User: A histidine sits among the loops of the site I am looking at, on an FCP1 homology domain-containing protein from Flavobacteriaceae. The starting design is an 88-residue helical minibinder.

Target: MLILLDIDGVMVPAASWKRPEFENDGFPRFSRRAVFSLQKIISETGADILLTTSHKSSYSISEWKKIFSARGFQNLNIKRLNKNINNLNRREEIMKWVNKGNENSFVIIDDDKTLNNLPYNIKSKLVQPSATVGLNDELADSAIKILKSSERIAS

Starting design: MTREERIAALKARAGEIAAEGRKEYRQYRRAGDRRLARLARRLIRLQRRAVRGEGVEEAIRAFKDAMKNVPELADLAWMMFLVITKMQ

Here is the predicted structure of the unmutated complex.
């Protein structure tokens, strides 16, 4: 089970380009609501994280683990999409990953509006927060349902 | 929105951020803070080059360092970091 996780507009709600509050490590604070919501999804599903954020290649995996650990996520298995060297939009990056056939049980948690154009069978796996609100409890419940439904199909 | 339109919008936003950076540079220069003025100028140059695809990794390292270690320039560095990473 994989969570395709964006950060901006998901873990770090934002209006426009305003600076969020920063932690001592120099990375933005996650909203408390988003932290609680993501912890719930991981706790109930055991899902690993696949980072889709535009920042994914700006930090090493070890740095990402430290960033998440400082924000209440110990011992995560963190992976990331490949570096975006061809200026793909979010929909294109996700479809490239899907077309490799790497995982059947996943959820996409991302505010990006290009995802509205995903094919129906992939769009049904999308949980799309409002960028100014971010991930919340209701969206966490939807993500858990999506992850668990995908796993049962394989049986 | 086309890829070309998206990149053009990000370039325009980078121009706005550079204008804010020049205001901060002038403020620190007038205040006699040579260290902050020099750092602001360096960030502006690095963003301009990175918009052209030049020295992107060096620019990102400098933005991250300023975000962590230079509170007076952290807002500027964050905006530069965000726009440049979205252009990649």
């Amino acid at each position: 089970m994989l969570i395709l996780l964006d950060i901006d507009g998901v873990m770090v709600p934002a209006a426009s380009w305003k600076r969020p509050e920063f932690e001592n490590d120099g990375f933005p604070r996650f909203s408390r609501r988003a932290v609680f919501s993501l912890q719930k999804i991981i706790s109930e599903t055991g899902a690993d994280i696949l980072l889709t954020t535009s920042h994914k290649s700006s930090y090493s995996i070890s740095e990402w683990k430290k960033i998440f650990s400082a924000r209440g996520f110990q011992n995560l298995n963190i992976k990331r999409l490949n570096k975006n060297i061809n200026n793909l939009n979010r929909r294109e990056e996700i479809m490239k990953w899907v077309n490799k056939g790497n995982e059947n049980s996943f959820v996409i948690i991302d505010d990006d509006k290009t995802l509205n154009n995903l094919p129906y069978n992939i769009k049904s796996k999308l949980v799309q927060p409002s960028a100014t609100v971010g991930l919340n409890d209701e969206l966490a419940d939807s993500a858990i349902k999506i992850l668990k439904s995908s796993e049962r199909i394989a049986s | 929105m086309t890829r070309e339109e998206r990149i053009a919008a990000l370039k325009a936003r980078a121009g706005e951020i550079a204008a804010e950076g020049r205001k901060e540079y002038r403020q620190y220069r007038r205040a006699g803070d040579r260290r902050l003025a020099r750092l602001a100028r360096r960030l502006i140059r690095l963003q301009r080059r990175a918009v052209r695809g030049e020295g992107v990794e060096e620019a990102i390292r400098a933005f991250k360092d300023a975000m962590k270690n230079v509170p007076e320039l952290a807002d500027l560095a964050w905006m530069m970091f965000l726009v440049i990473t979205k252009m990649q």

How do they meet?

Expert: Every structure and binding outcome here is computed, and none is measured. That histidine, H55, meets F81 and T85 on binder helix 4, whose W78 rests against target P20, F22 and P28. Helix 3 reaches target D25, G26, S58 and Y59, while helix 1 reaches target W17, N87, N89 and E92.

User: Does the I60L, M79I variant hold onto the target as well as the start?

Expert: No, it is predicted to hold far less well, so the start remains the current lead. Binder I60, on helix 3, grazes target S58, and M79, on helix 4, grazes target W17. The variant has no reliable placement, and such light contacts explain neither the loss nor which mutation causes it.

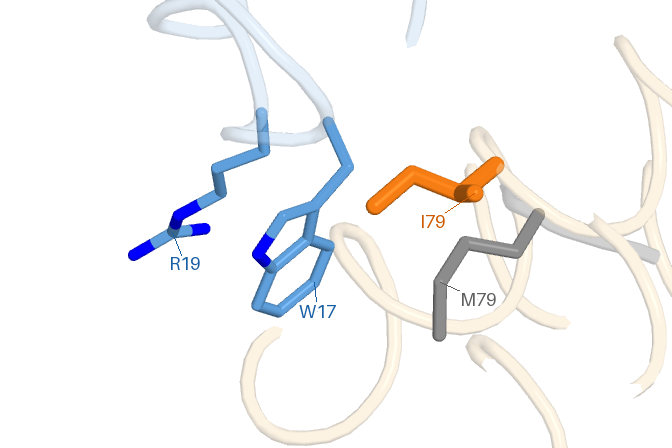
M79I is shown with the old side chain gray, the new one orange, and target W17 and R19 blue. The close-ups each come from a single predicted structure, whose polar contacts are dashed; some don't hold up in repeat predictions, and the text doesn't count them.

User: True or false: F81T with L82M would outperform the current lead.

Expert: False, it is predicted to fall far short and is dropped. On helix 4, F81 lies against target H55, S58 and Y59, and L82 against target W17. The variant cannot be placed with confidence. Losing the broad aromatic ring is a plausible cause, but the mutations are not separated.

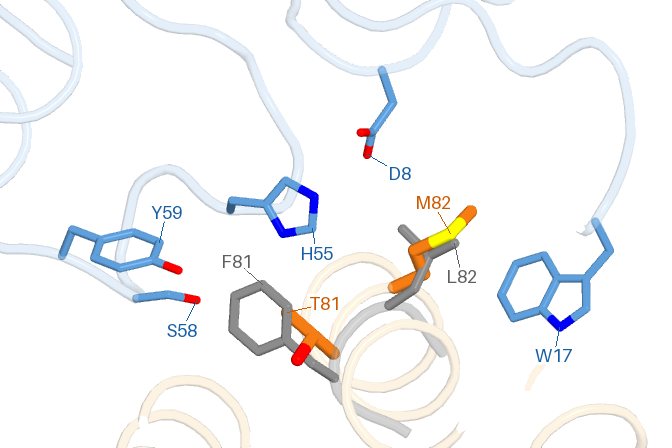
F81T and L82M are shown with target D8, W17, H55, S58 and Y59.

User: Does L82K improve binding over the current lead?

Expert: Yes, predicted binding improves greatly, and this becomes the current lead. The leucine contacts target W17, whereas the lysine lies against target H55. Binder W78 gains target F27, and binder Q88 gains a backbone hydrogen bond with target N87, although binder R3 loses its bond there. A long side chain with a charged tip may suit this partly polar patch better.

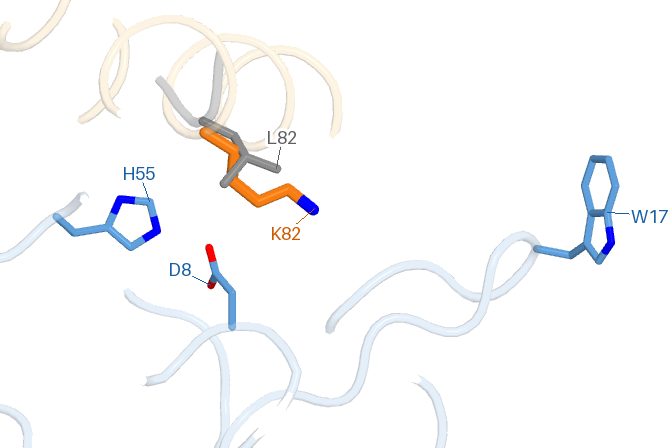
L82K is shown with target D8, W17 and H55.

User: Can I7V be regarded as beneficial for engaging the target?

Expert: No, it is predicted to be inconsequential and is not kept. Either side chain on helix 1 only brushes target N87, so the extra carbon probably contributes little.

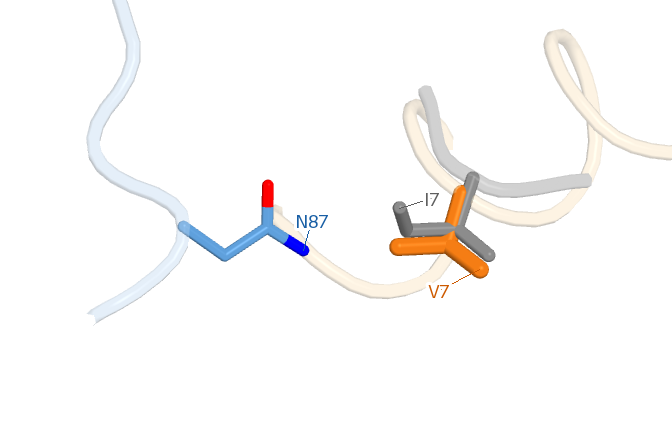
I7V is shown beside target N87.

User: Does the I60R, M87Y variant hold on as well as the current lead?

Expert: No, its predicted hold is far weaker, and it is discarded. Binder I60 skims target S58, and M87, on helix 4, makes a backbone hydrogen bond to target N87. No dependable bound arrangement emerges for the variant. Either larger side chain might crowd the interface, but neither is tested alone.

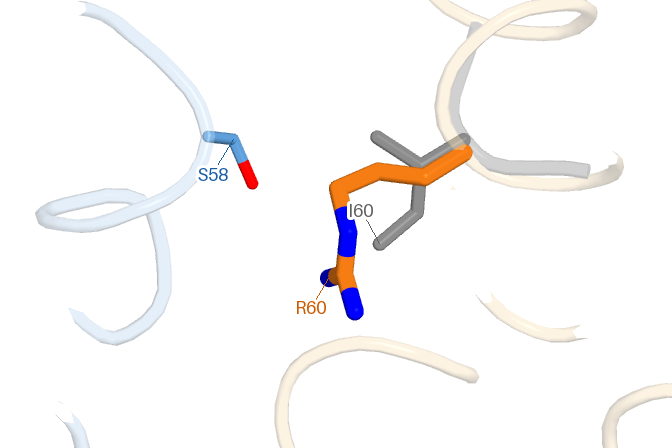
I60R is shown beside target S58.

User: True or false: Q88A would outperform the current lead.

Expert: False, it is expected to underperform, so Q88 stays. This last binder residue bonds backbone to backbone with target N87, whereas alanine merely grazes target N84. Binder M67 also loses contact with target F22. Alanine has the same backbone, so the glutamine side chain may help position the tail.

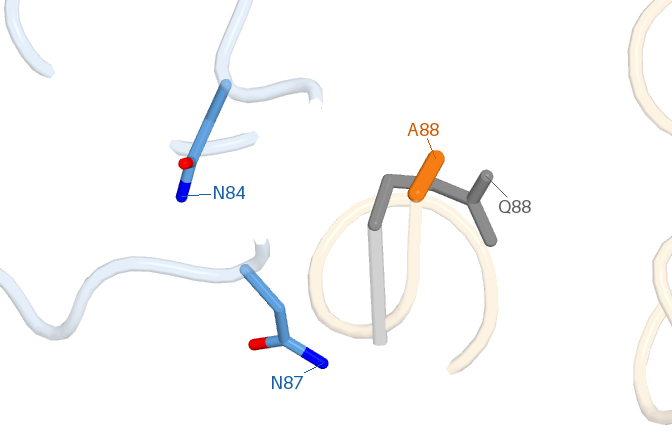
Q88A is shown with target N84 and N87.

User: Compared with the current lead, does D75Y bind better?

Expert: Yes, modelled binding improves, and D75Y joins L82K in the current lead. On helix 4, aspartate forms a salt bridge with target R19. Tyrosine gives that up but lies against both R19 and P20 of the target. Covering the arginine and proline with a flat ring apparently outweighs the lost charge pair.

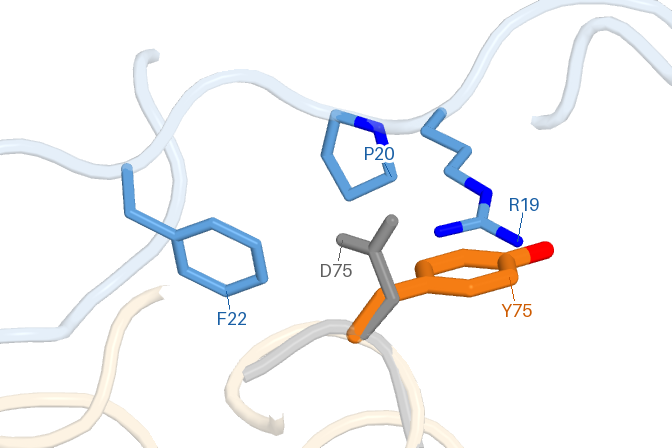
D75Y is shown with target R19, P20 and F22.

User: Is D33N beneficial for engagement?

Expert: No, it is predicted to make little difference and is left out. Neither residue in this binder loop has lasting contact with the target, which probably explains why the charge is dispensable.

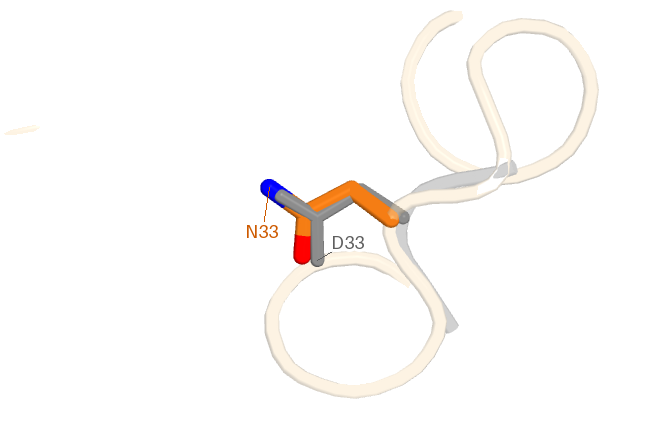
D33N is shown with no target residue near enough to draw.

User: Does the M67V variant hold on as well as before?

Expert: No, it is computed to hold less well, so M67 stays. On helix 3, methionine contacts target G26. Valine touches both G26 and F22 of the target, and binder K86 gains a backbone hydrogen bond to target N87. These contacts do not explain the decline, though valine's lower preference for helices might contribute.

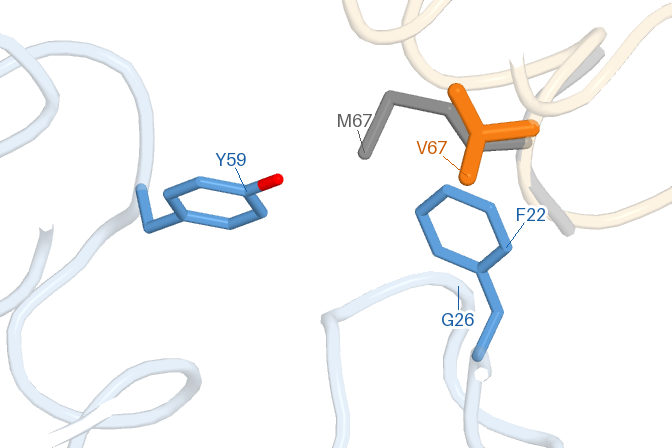
M67V is shown with target F22, G26 and Y59.

User: True or false: A74Y would outperform the current lead.

Expert: False, it is predicted to do far worse and is rejected. Both residues on helix 4 contact target F22. With tyrosine, binder W78 loses target F27 and picks up target D8, while binder R3 gains a salt bridge with target E92. The added bulk may push the tryptophan out of its preferred seat.

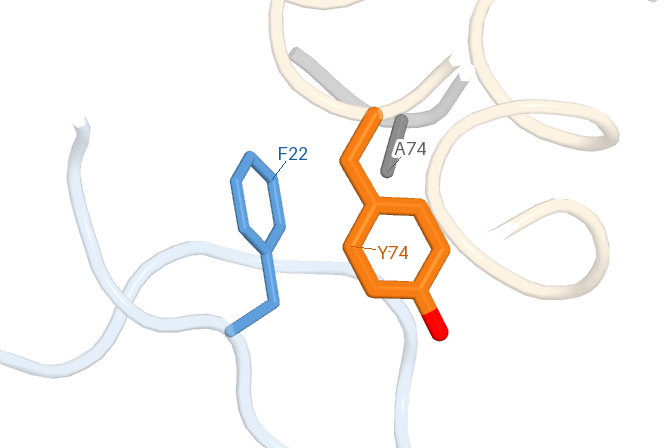
A74Y is shown beside target F22.

User: Does K64D improve on the current lead's binding?

Expert: No, predicted binding declines sharply, so K64 stays. From helix 3, lysine hydrogen-bonds to the backbone of target S58 and lies along target Y59. The variant has no trustworthy placement. Aspartate is short, negative and unable to donate that bond, any of which could matter.

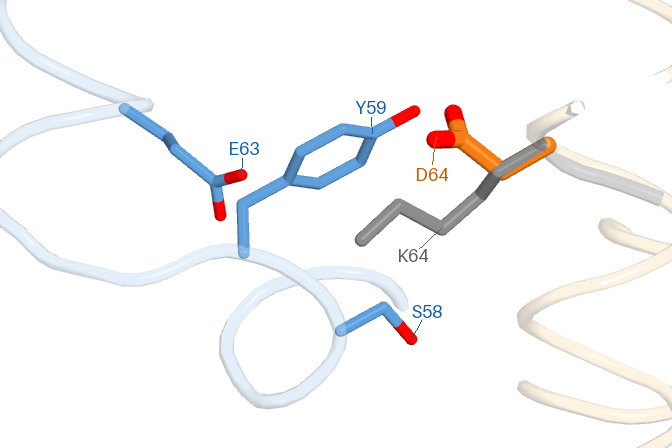
K64D is overlaid on the earlier design's pose, with target S58, Y59 and E63.

User: Can Y28A with T85N be considered beneficial?

Expert: Yes, the pair is predicted to help, and both enter the current lead. On helix 4, T85 hydrogen-bonds to target S54 and H55. Asparagine instead bonds to target H55 and S58 while resting against S54 and H55. Binder R3 also gains a salt bridge with target E92. Binder position 28, on helix 1, makes no consistent target contact either way. The amide may fit this polar loop better, but neither mutation can be credited alone.

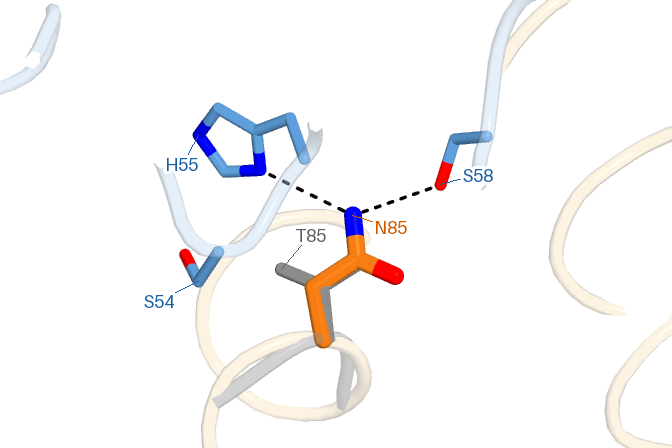
T85N is shown with target S54, H55 and S58.

User: Does the R3Y variant still hold on as well?

Expert: Yes, about as well by prediction, and the current lead is unchanged. On helix 1, arginine bonds to the backbone of target N87 and pairs with target E92, whereas tyrosine simply leans on N87. That packing may compensate, or the polar contacts may add little.

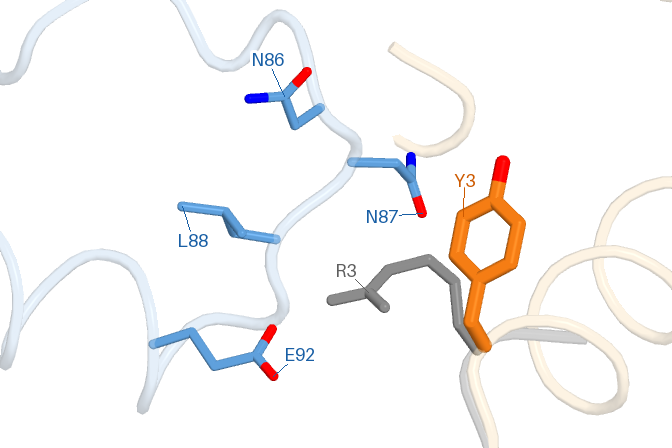
R3Y is shown with target N86, N87, L88 and E92.

User: True or false: K11R would outperform the current lead.

Expert: False, the two are expected to roughly tie, so K11 stays. This helix 1 mutation preserves the charge, and neither side chain settles against the target.

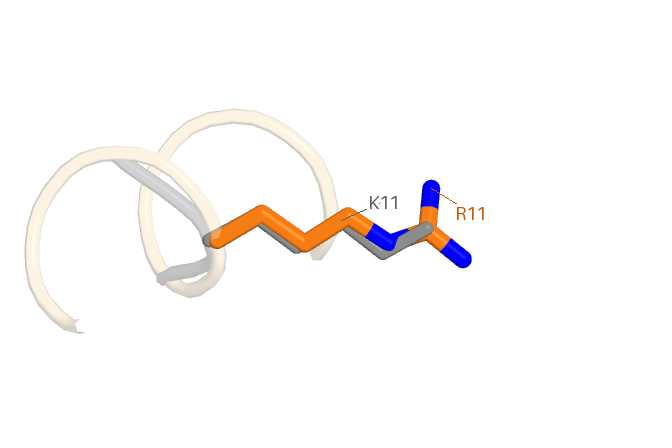
K11R is shown with no target residue within drawing range.

User: Does K64S bind better than the current lead?

Expert: No, computed binding falls steeply, and the mutation is dropped. Lysine's contacts with target S58 and Y59 give way to an uncertain placement. Neutral serine fares poorly just as aspartate does, which suggests that the problem is losing lysine's reach and positive tip, beyond any cost of a negative charge.

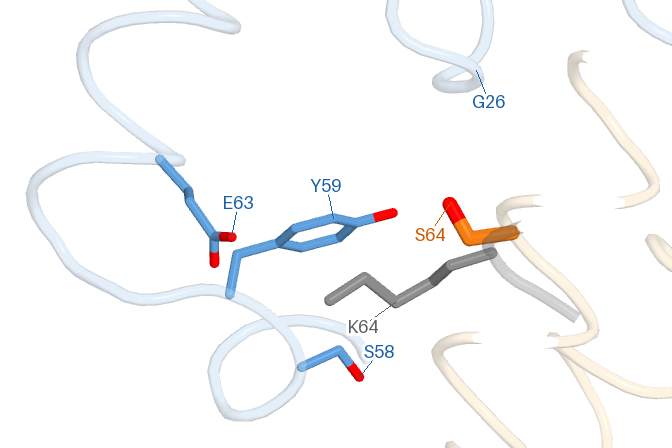
K64S is shown with target G26, S58, Y59 and E63.

User: Which design comes out best overall?

Expert: The one carrying Y28A, D75Y, L82K and T85N. It is predicted to bind far better than the start, with a confidently modelled interface.

Final design: MTREERIAALKARAGEIAAEGRKEYRQARRAGDRRLARLARRLIRLQRRAVRGEGVEEAIRAFKDAMKNVPELAYLAWMMFKVINKMQ

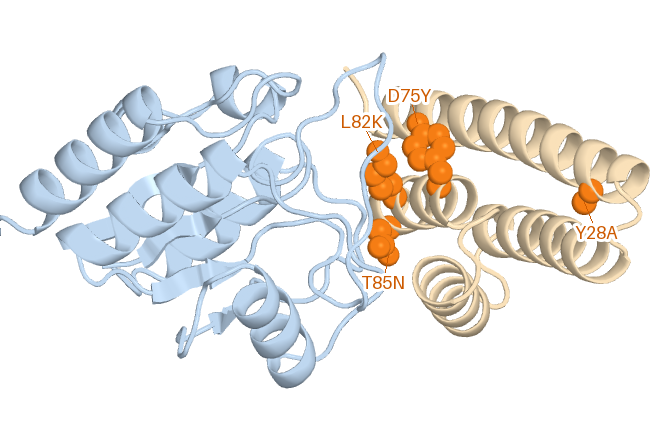
The whole final complex shows the target pale blue, the binder pale orange, and side chains that differ from the start as orange spheres.

User: What does this target want from a binder?

Expert: The predictions favor aromatic rings along binder helix 4: Y75 on target R19 and P20, W78 among target P20, F22, F27, P28 and H55, and F81 on target H55, S58 and Y59. The case for W78 rests on contacts alone, and F81 is changed only in a pair. Further along, they favor lysine over leucine at binder position 82 and, less certainly, a hydrogen-bonding asparagine at 85, both beside target H55.

They also favor keeping the binder's long, positive K64 against target S58 and Y59, its flexible M67 against target G26, and its Q88 beside target N87. The mutations at binder positions 3, 7, 11 and 33 change little. The predictions argue against a bulky ring at binder position 74, short replacements at 64, 67 or 88, and the pairs I60L with M79I, I60R with M87Y, and F81T with L82M.